A binder for this site on an integrating conjugative element protein from Pasteurellaceae faces a mixed chemical problem: covering greasy helical side chains, satisfying the backbone hydrogen bonds of a strand edge, and accommodating charged groups in between. All structures and binding outcomes described here came from computation, not measurement.

Target sequence: MRKISLLLLMVSQTINAYAQPSSVEVNAYTTHYYPIKNAQLAAHIYYLDDVELLEEQLSHQLSANPQIAENQIRQKMQTIEWKKTEQALAQAYIGVTEGWKNGITKVPAVLFTNTDTGKRAVIYGETDIARAIQRYRQTINF

Starting binder: MSEEELEELMEKAAKLSMKKARKGMIIENVSGDDDDDGDDPNTMQTPGIIARAFVRLMLNVLGISKEELAEIIEEEIEELEQ

The binder began with its first and second helices around target W100 and a short strand paired with target V122 and Y124. Each round altered the parent sequence, meaning the best binder up to that point.

## Round 1: D36P

D36P replaced a binder loop aspartate that had no consistent contact with the target. The predicted binding call was essentially no change, and the parent sequence was retained. The variant could not be placed reliably on the target, leaving the proline's role unclear.

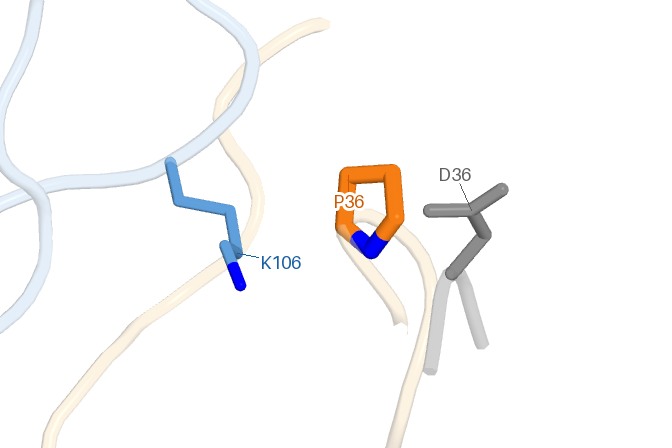
D36P near target K106, with the old side chain in gray, the new one in orange and target residues in blue. These views use one predicted model apiece and draw its polar contacts as dashes; the discussion ignores those that don't recur across predictions.

## Round 2: E28F

E28F altered a strand residue that paired with the backbone of target V122 and Y124, formed a salt bridge with R135 and hydrogen-bonded to T139. The edited binder was predicted to bind about as strongly and was not kept. Phenylalanine preserved the pairing and lay against target I123, perhaps offsetting the lost polar contacts.

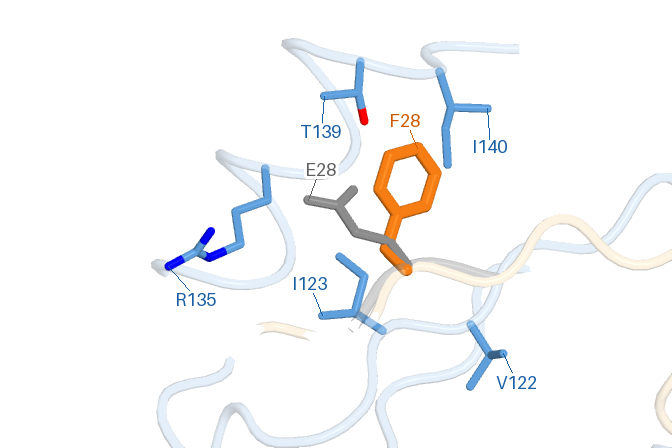
E28F with target V122, I123, R135, T139 and I140.

## Round 3: I26R

I26R changed a strand residue that paired with target R120 and V122 and rested on A121. Predicted recognition continued largely unaltered, so isoleucine stayed. Arginine kept those contacts and added a hydrogen bond to the target T139 backbone. The position probably contributed mainly through its own backbone.

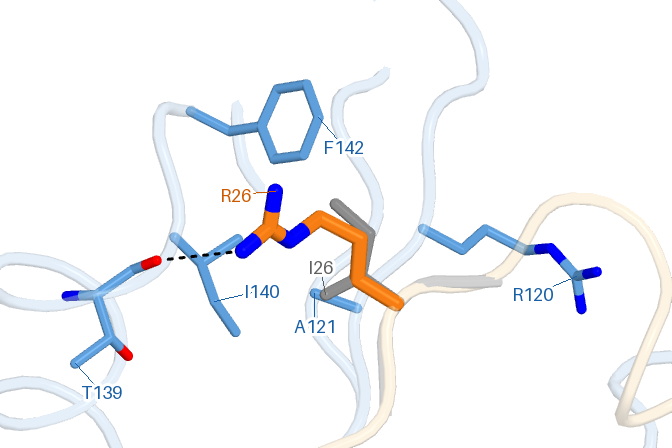
I26R with target R120, A121, T139, I140 and F142.

## Round 4: I49F

I49F enlarged a second-helix residue that only grazed target T31. The computed call was a large gain, and the variant became the parent sequence. The ring reached target T31 and D49, while binder M10, A14 and S17 made new contacts with target W100 and binder L16 withdrew from it. The larger side chain may have filled a gap and reseated both helices.

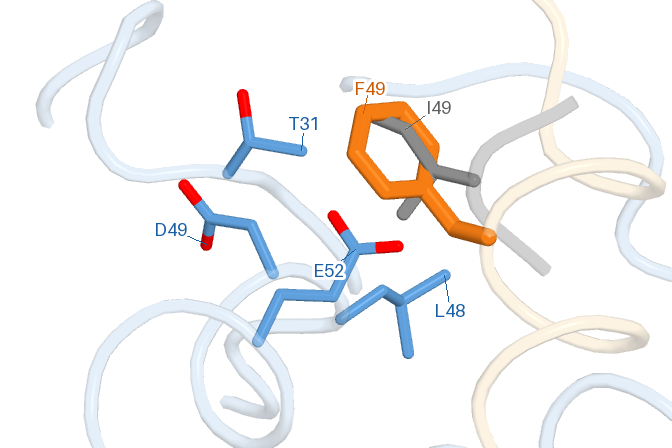
Binder replacement I49F with target T31, L48, D49 and E52.

## Round 5: D36P

D36P was tested in the new parent sequence, where the aspartate formed a salt bridge with target K106. The binder was now predicted to bind more strongly, and the replacement was carried forward. The proline backbone hydrogen-bonded to target T105, and the backbones of binder D35 and G38 engaged K106. Proline plausibly stiffened the loop in a useful shape, a benefit seen only with F49 present.

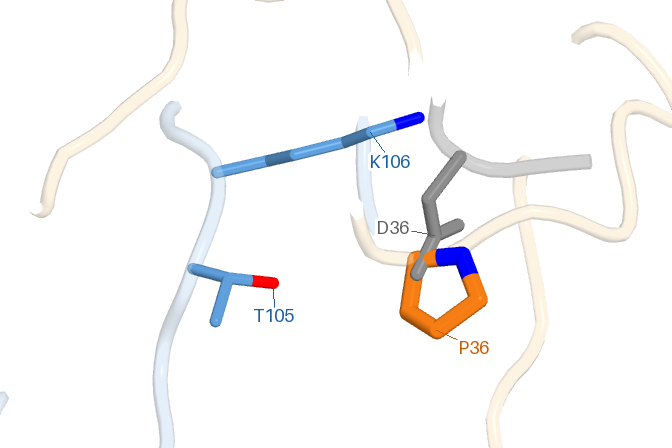
D36P with target T105 and K106.

## Round 6: A14L

A14L enlarged a first-helix alanine lying against target W100. Predicted recognition deteriorated sharply, and the replacement was discarded. Leucine made no lasting target contact, and binder M10 also left W100. The space beside the indole ring probably suited only a small side chain.

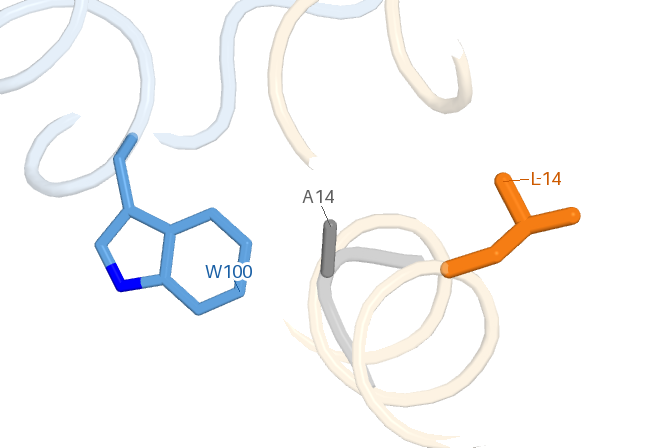
A14L with target W100.

## Round 7: I50Y

I50Y replaced a second-helix residue touching target V96 and W100. The modelled call was little change, and the parent sequence stood. Tyrosine additionally reached target L48, G99 and I104, hydrogen-bonding to the I104 backbone. Binder M18 and P47 lost contacts nearby, which may have cancelled any benefit.

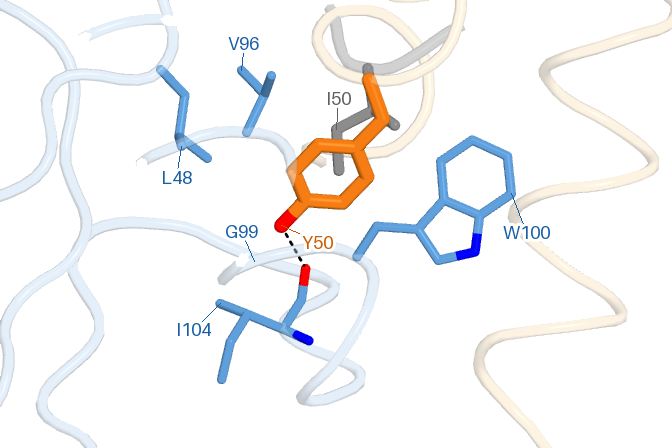
I50Y with target L48, V96, G99, W100 and I104.

## Round 8: M10H

M10H exchanged a first-helix methionine that rested on target W100. The variant was expected to bind far less strongly and was dropped. Histidine found no stable contact, and binder A14, S17 and M18 lost interactions with W100 as A13 and L16 gained them. The rigid, more polar ring apparently favored a different seating of the helix.

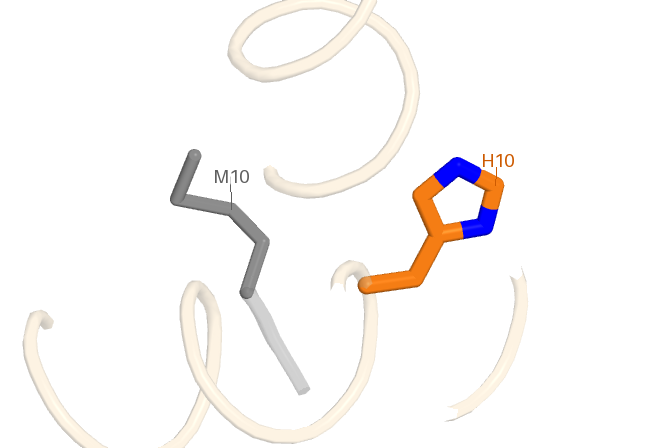
M10H with the old binder laid onto the new pose, where no target residue is close enough to be drawn.

## Round 9: T43I

T43I altered a loop threonine that touched target K106, V107 and Y124 and made a backbone hydrogen bond to target Y34. Computed recognition worsened greatly, so threonine remained. Isoleucine contacted only K106 and G125. Both residues branch next to the backbone, suggesting that threonine's smaller size or hydroxyl mattered.

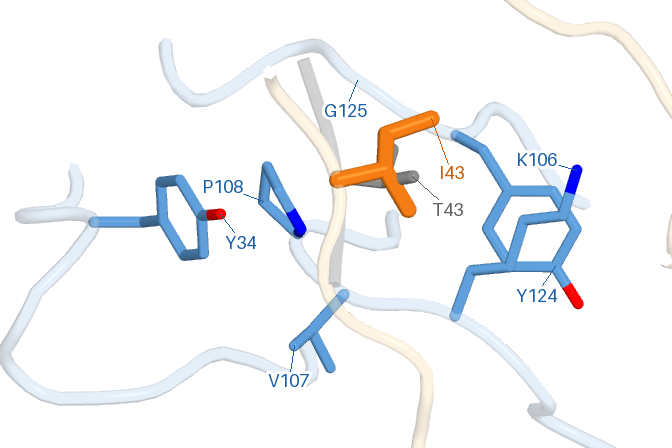
T43I with target Y34, K106, V107, P108, Y124 and G125.

## Round 10: F54Q

F54Q replaced a second-helix ring nestled against target V96, T97 and W100. The predicted call was a large loss, and the variant was set aside. Glutamine retained only the W100 contact, and its polar amide was probably poor cover for this largely hydrophobic patch.

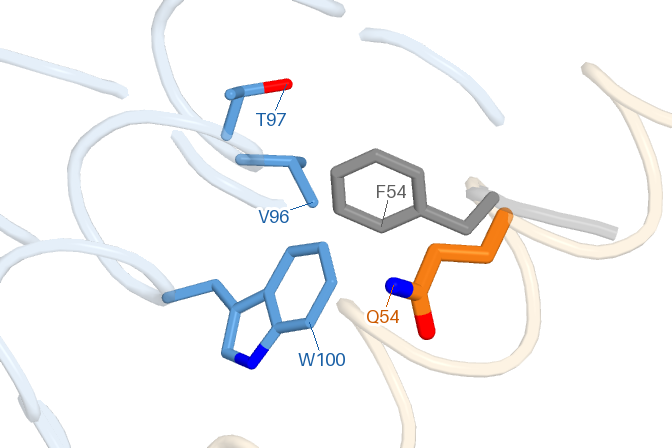
F54Q with target V96, T97 and W100.

## Round 11: L57P

L57P changed a second-helix leucine lying against target Y93. The binder was predicted to bind about as strongly, and leucine was kept. Proline still touched Y93, although binder M10 left target W100. Proline usually disrupts helices, and the contacts did not explain this tolerance.

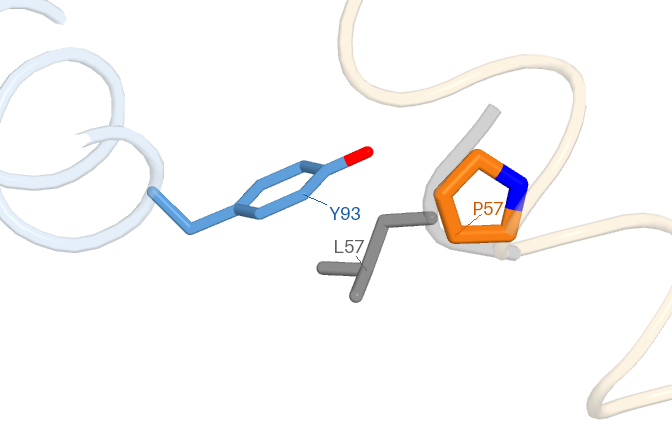
L57P with target Y93.

## Round 12: A13D

A13D put a charge on a first-helix residue that only brushed target W100. Modelled recognition deteriorated markedly, and the replacement was rejected. Aspartate touched and hydrogen-bonded to W100, but binder M10, A14 and S17 no longer lay against the ring. The new bond apparently did not repay the lost packing.

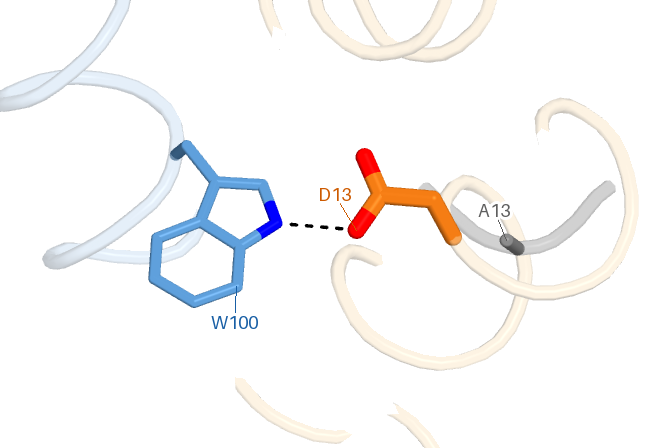
A13D with target W100.

## Round 13: T43L

T43L returned to the loop threonine that contacted target Y34, K106, V107 and Y124. The computed call was a large loss, leaving the parent sequence in place. Leucine kept these contacts except V107, while binder M10 and A14 came away from target W100. Extra bulk in the loop may have disturbed the wider fit.

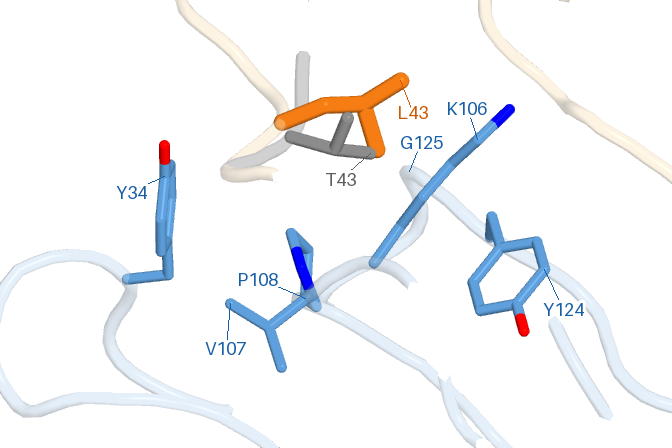
T43L with target Y34, K106, V107, P108, Y124 and G125.

## Round 14: T43Q

T43Q placed a longer polar side chain at the same position beside target K106, V107 and Y124. Binding was predicted to be much weaker, and threonine was again retained. Glutamine kept the backbone bond to target Y34 but otherwise touched only G125. Every replacement here was larger and lost V107, suggesting a tight space that polarity alone could not satisfy.

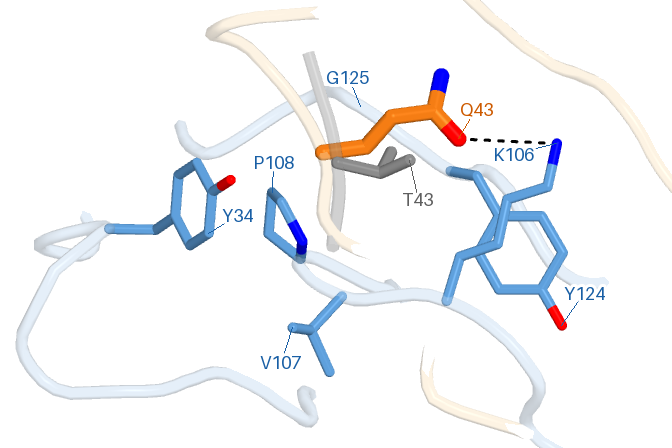
T43Q with target Y34, K106, V107, P108, Y124 and G125.

## Round 15: E28Y

E28Y replaced the strand glutamate, which paired with target V122 and Y124, engaged R135 and T139, and now also touched I140. Predicted recognition fell steeply, and the variant was not adopted. Tyrosine kept the pairing, touched I123 and hydrogen-bonded to R135, but the salt bridge and several first-helix contacts with target W100 disappeared. Because E28F had been neutral in the starting binder, the penalty may have depended on the newer fit or on the hydroxyl.

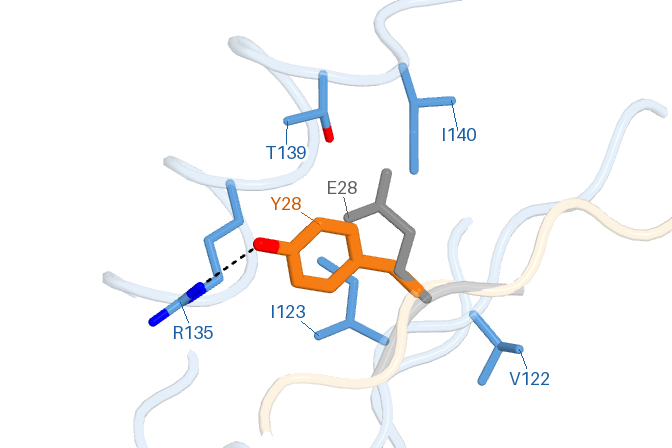
E28Y with target V122, I123, R135, T139 and I140.

## Round 16: T46Q

T46Q lengthened a threonine early in the second helix that touched target L48, T105, K106 and V107 and hydrogen-bonded to the I104 and T105 backbone. The modelled call was a large loss, and the replacement was discarded. The binder shifted on the target, leaving glutamine only skimming T105. The longer side chain probably could not reproduce threonine's short-range bonds.

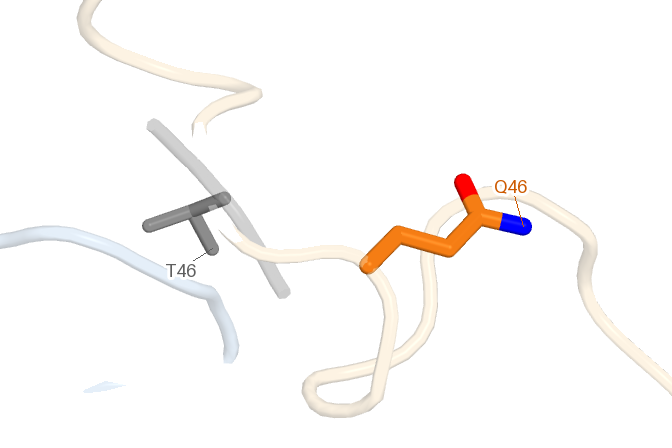
T46Q with the old binder laid onto the new pose, where no target residue is close enough to be drawn.

## Round 17: D40L

D40L removed a loop aspartate that formed a salt bridge with target K106. The variant was predicted to bind far less strongly and was not kept. Its position on the target was uncertain, so loss of the charge pair was a plausible but unconfirmed cause.

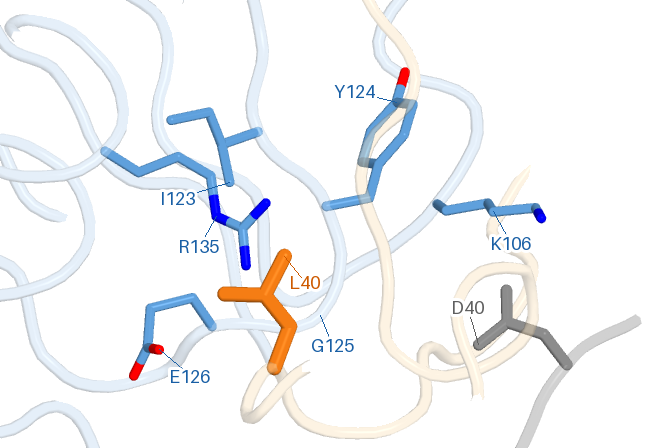
D40L laid onto the earlier design's pose, with target K106, I123, Y124, G125, E126 and R135.

## Overall design and site preferences

The best design came from round 5 and carried I49F and D36P. It had a confidently modelled interface and was predicted to bind far better than the starting binder.

Final binder: MSEEELEELMEKAAKLSMKKARKGMIIENVSGDDDPDGDDPNTMQTPGFIARAFVRLMLNVLGISKEELAEIIEEEIEELEQ

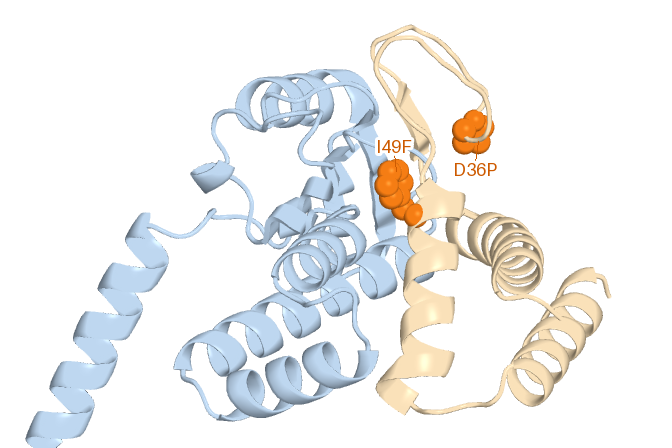
The whole final complex, with the target in pale blue, the binder in pale orange and the side chains that differ from the start as orange spheres.

The predictions favored close, mostly nonpolar cover for target W100: methionine at binder position 10, alanines at 13 and 14, and phenylalanine at 54, with S17 supplying a hydrogen bond. They also favored an aromatic ring at binder position 49, beside target D49. Along target I104 to V107, they preferred compact threonines at binder positions 43 and 46, aspartate at 40 facing K106 and, with F49 present, proline at 36. The binder strand paired with target R120, V122 and Y124, with glutamate the safest choice at 28, opposite R135.

Binder positions 26, 50 and 57 accepted the tested replacements without predicted gain. The calculations argued against added bulk at 14, 43 or 46, polar or charged replacements at 10, 13 or 54, and removal of the charge at 40.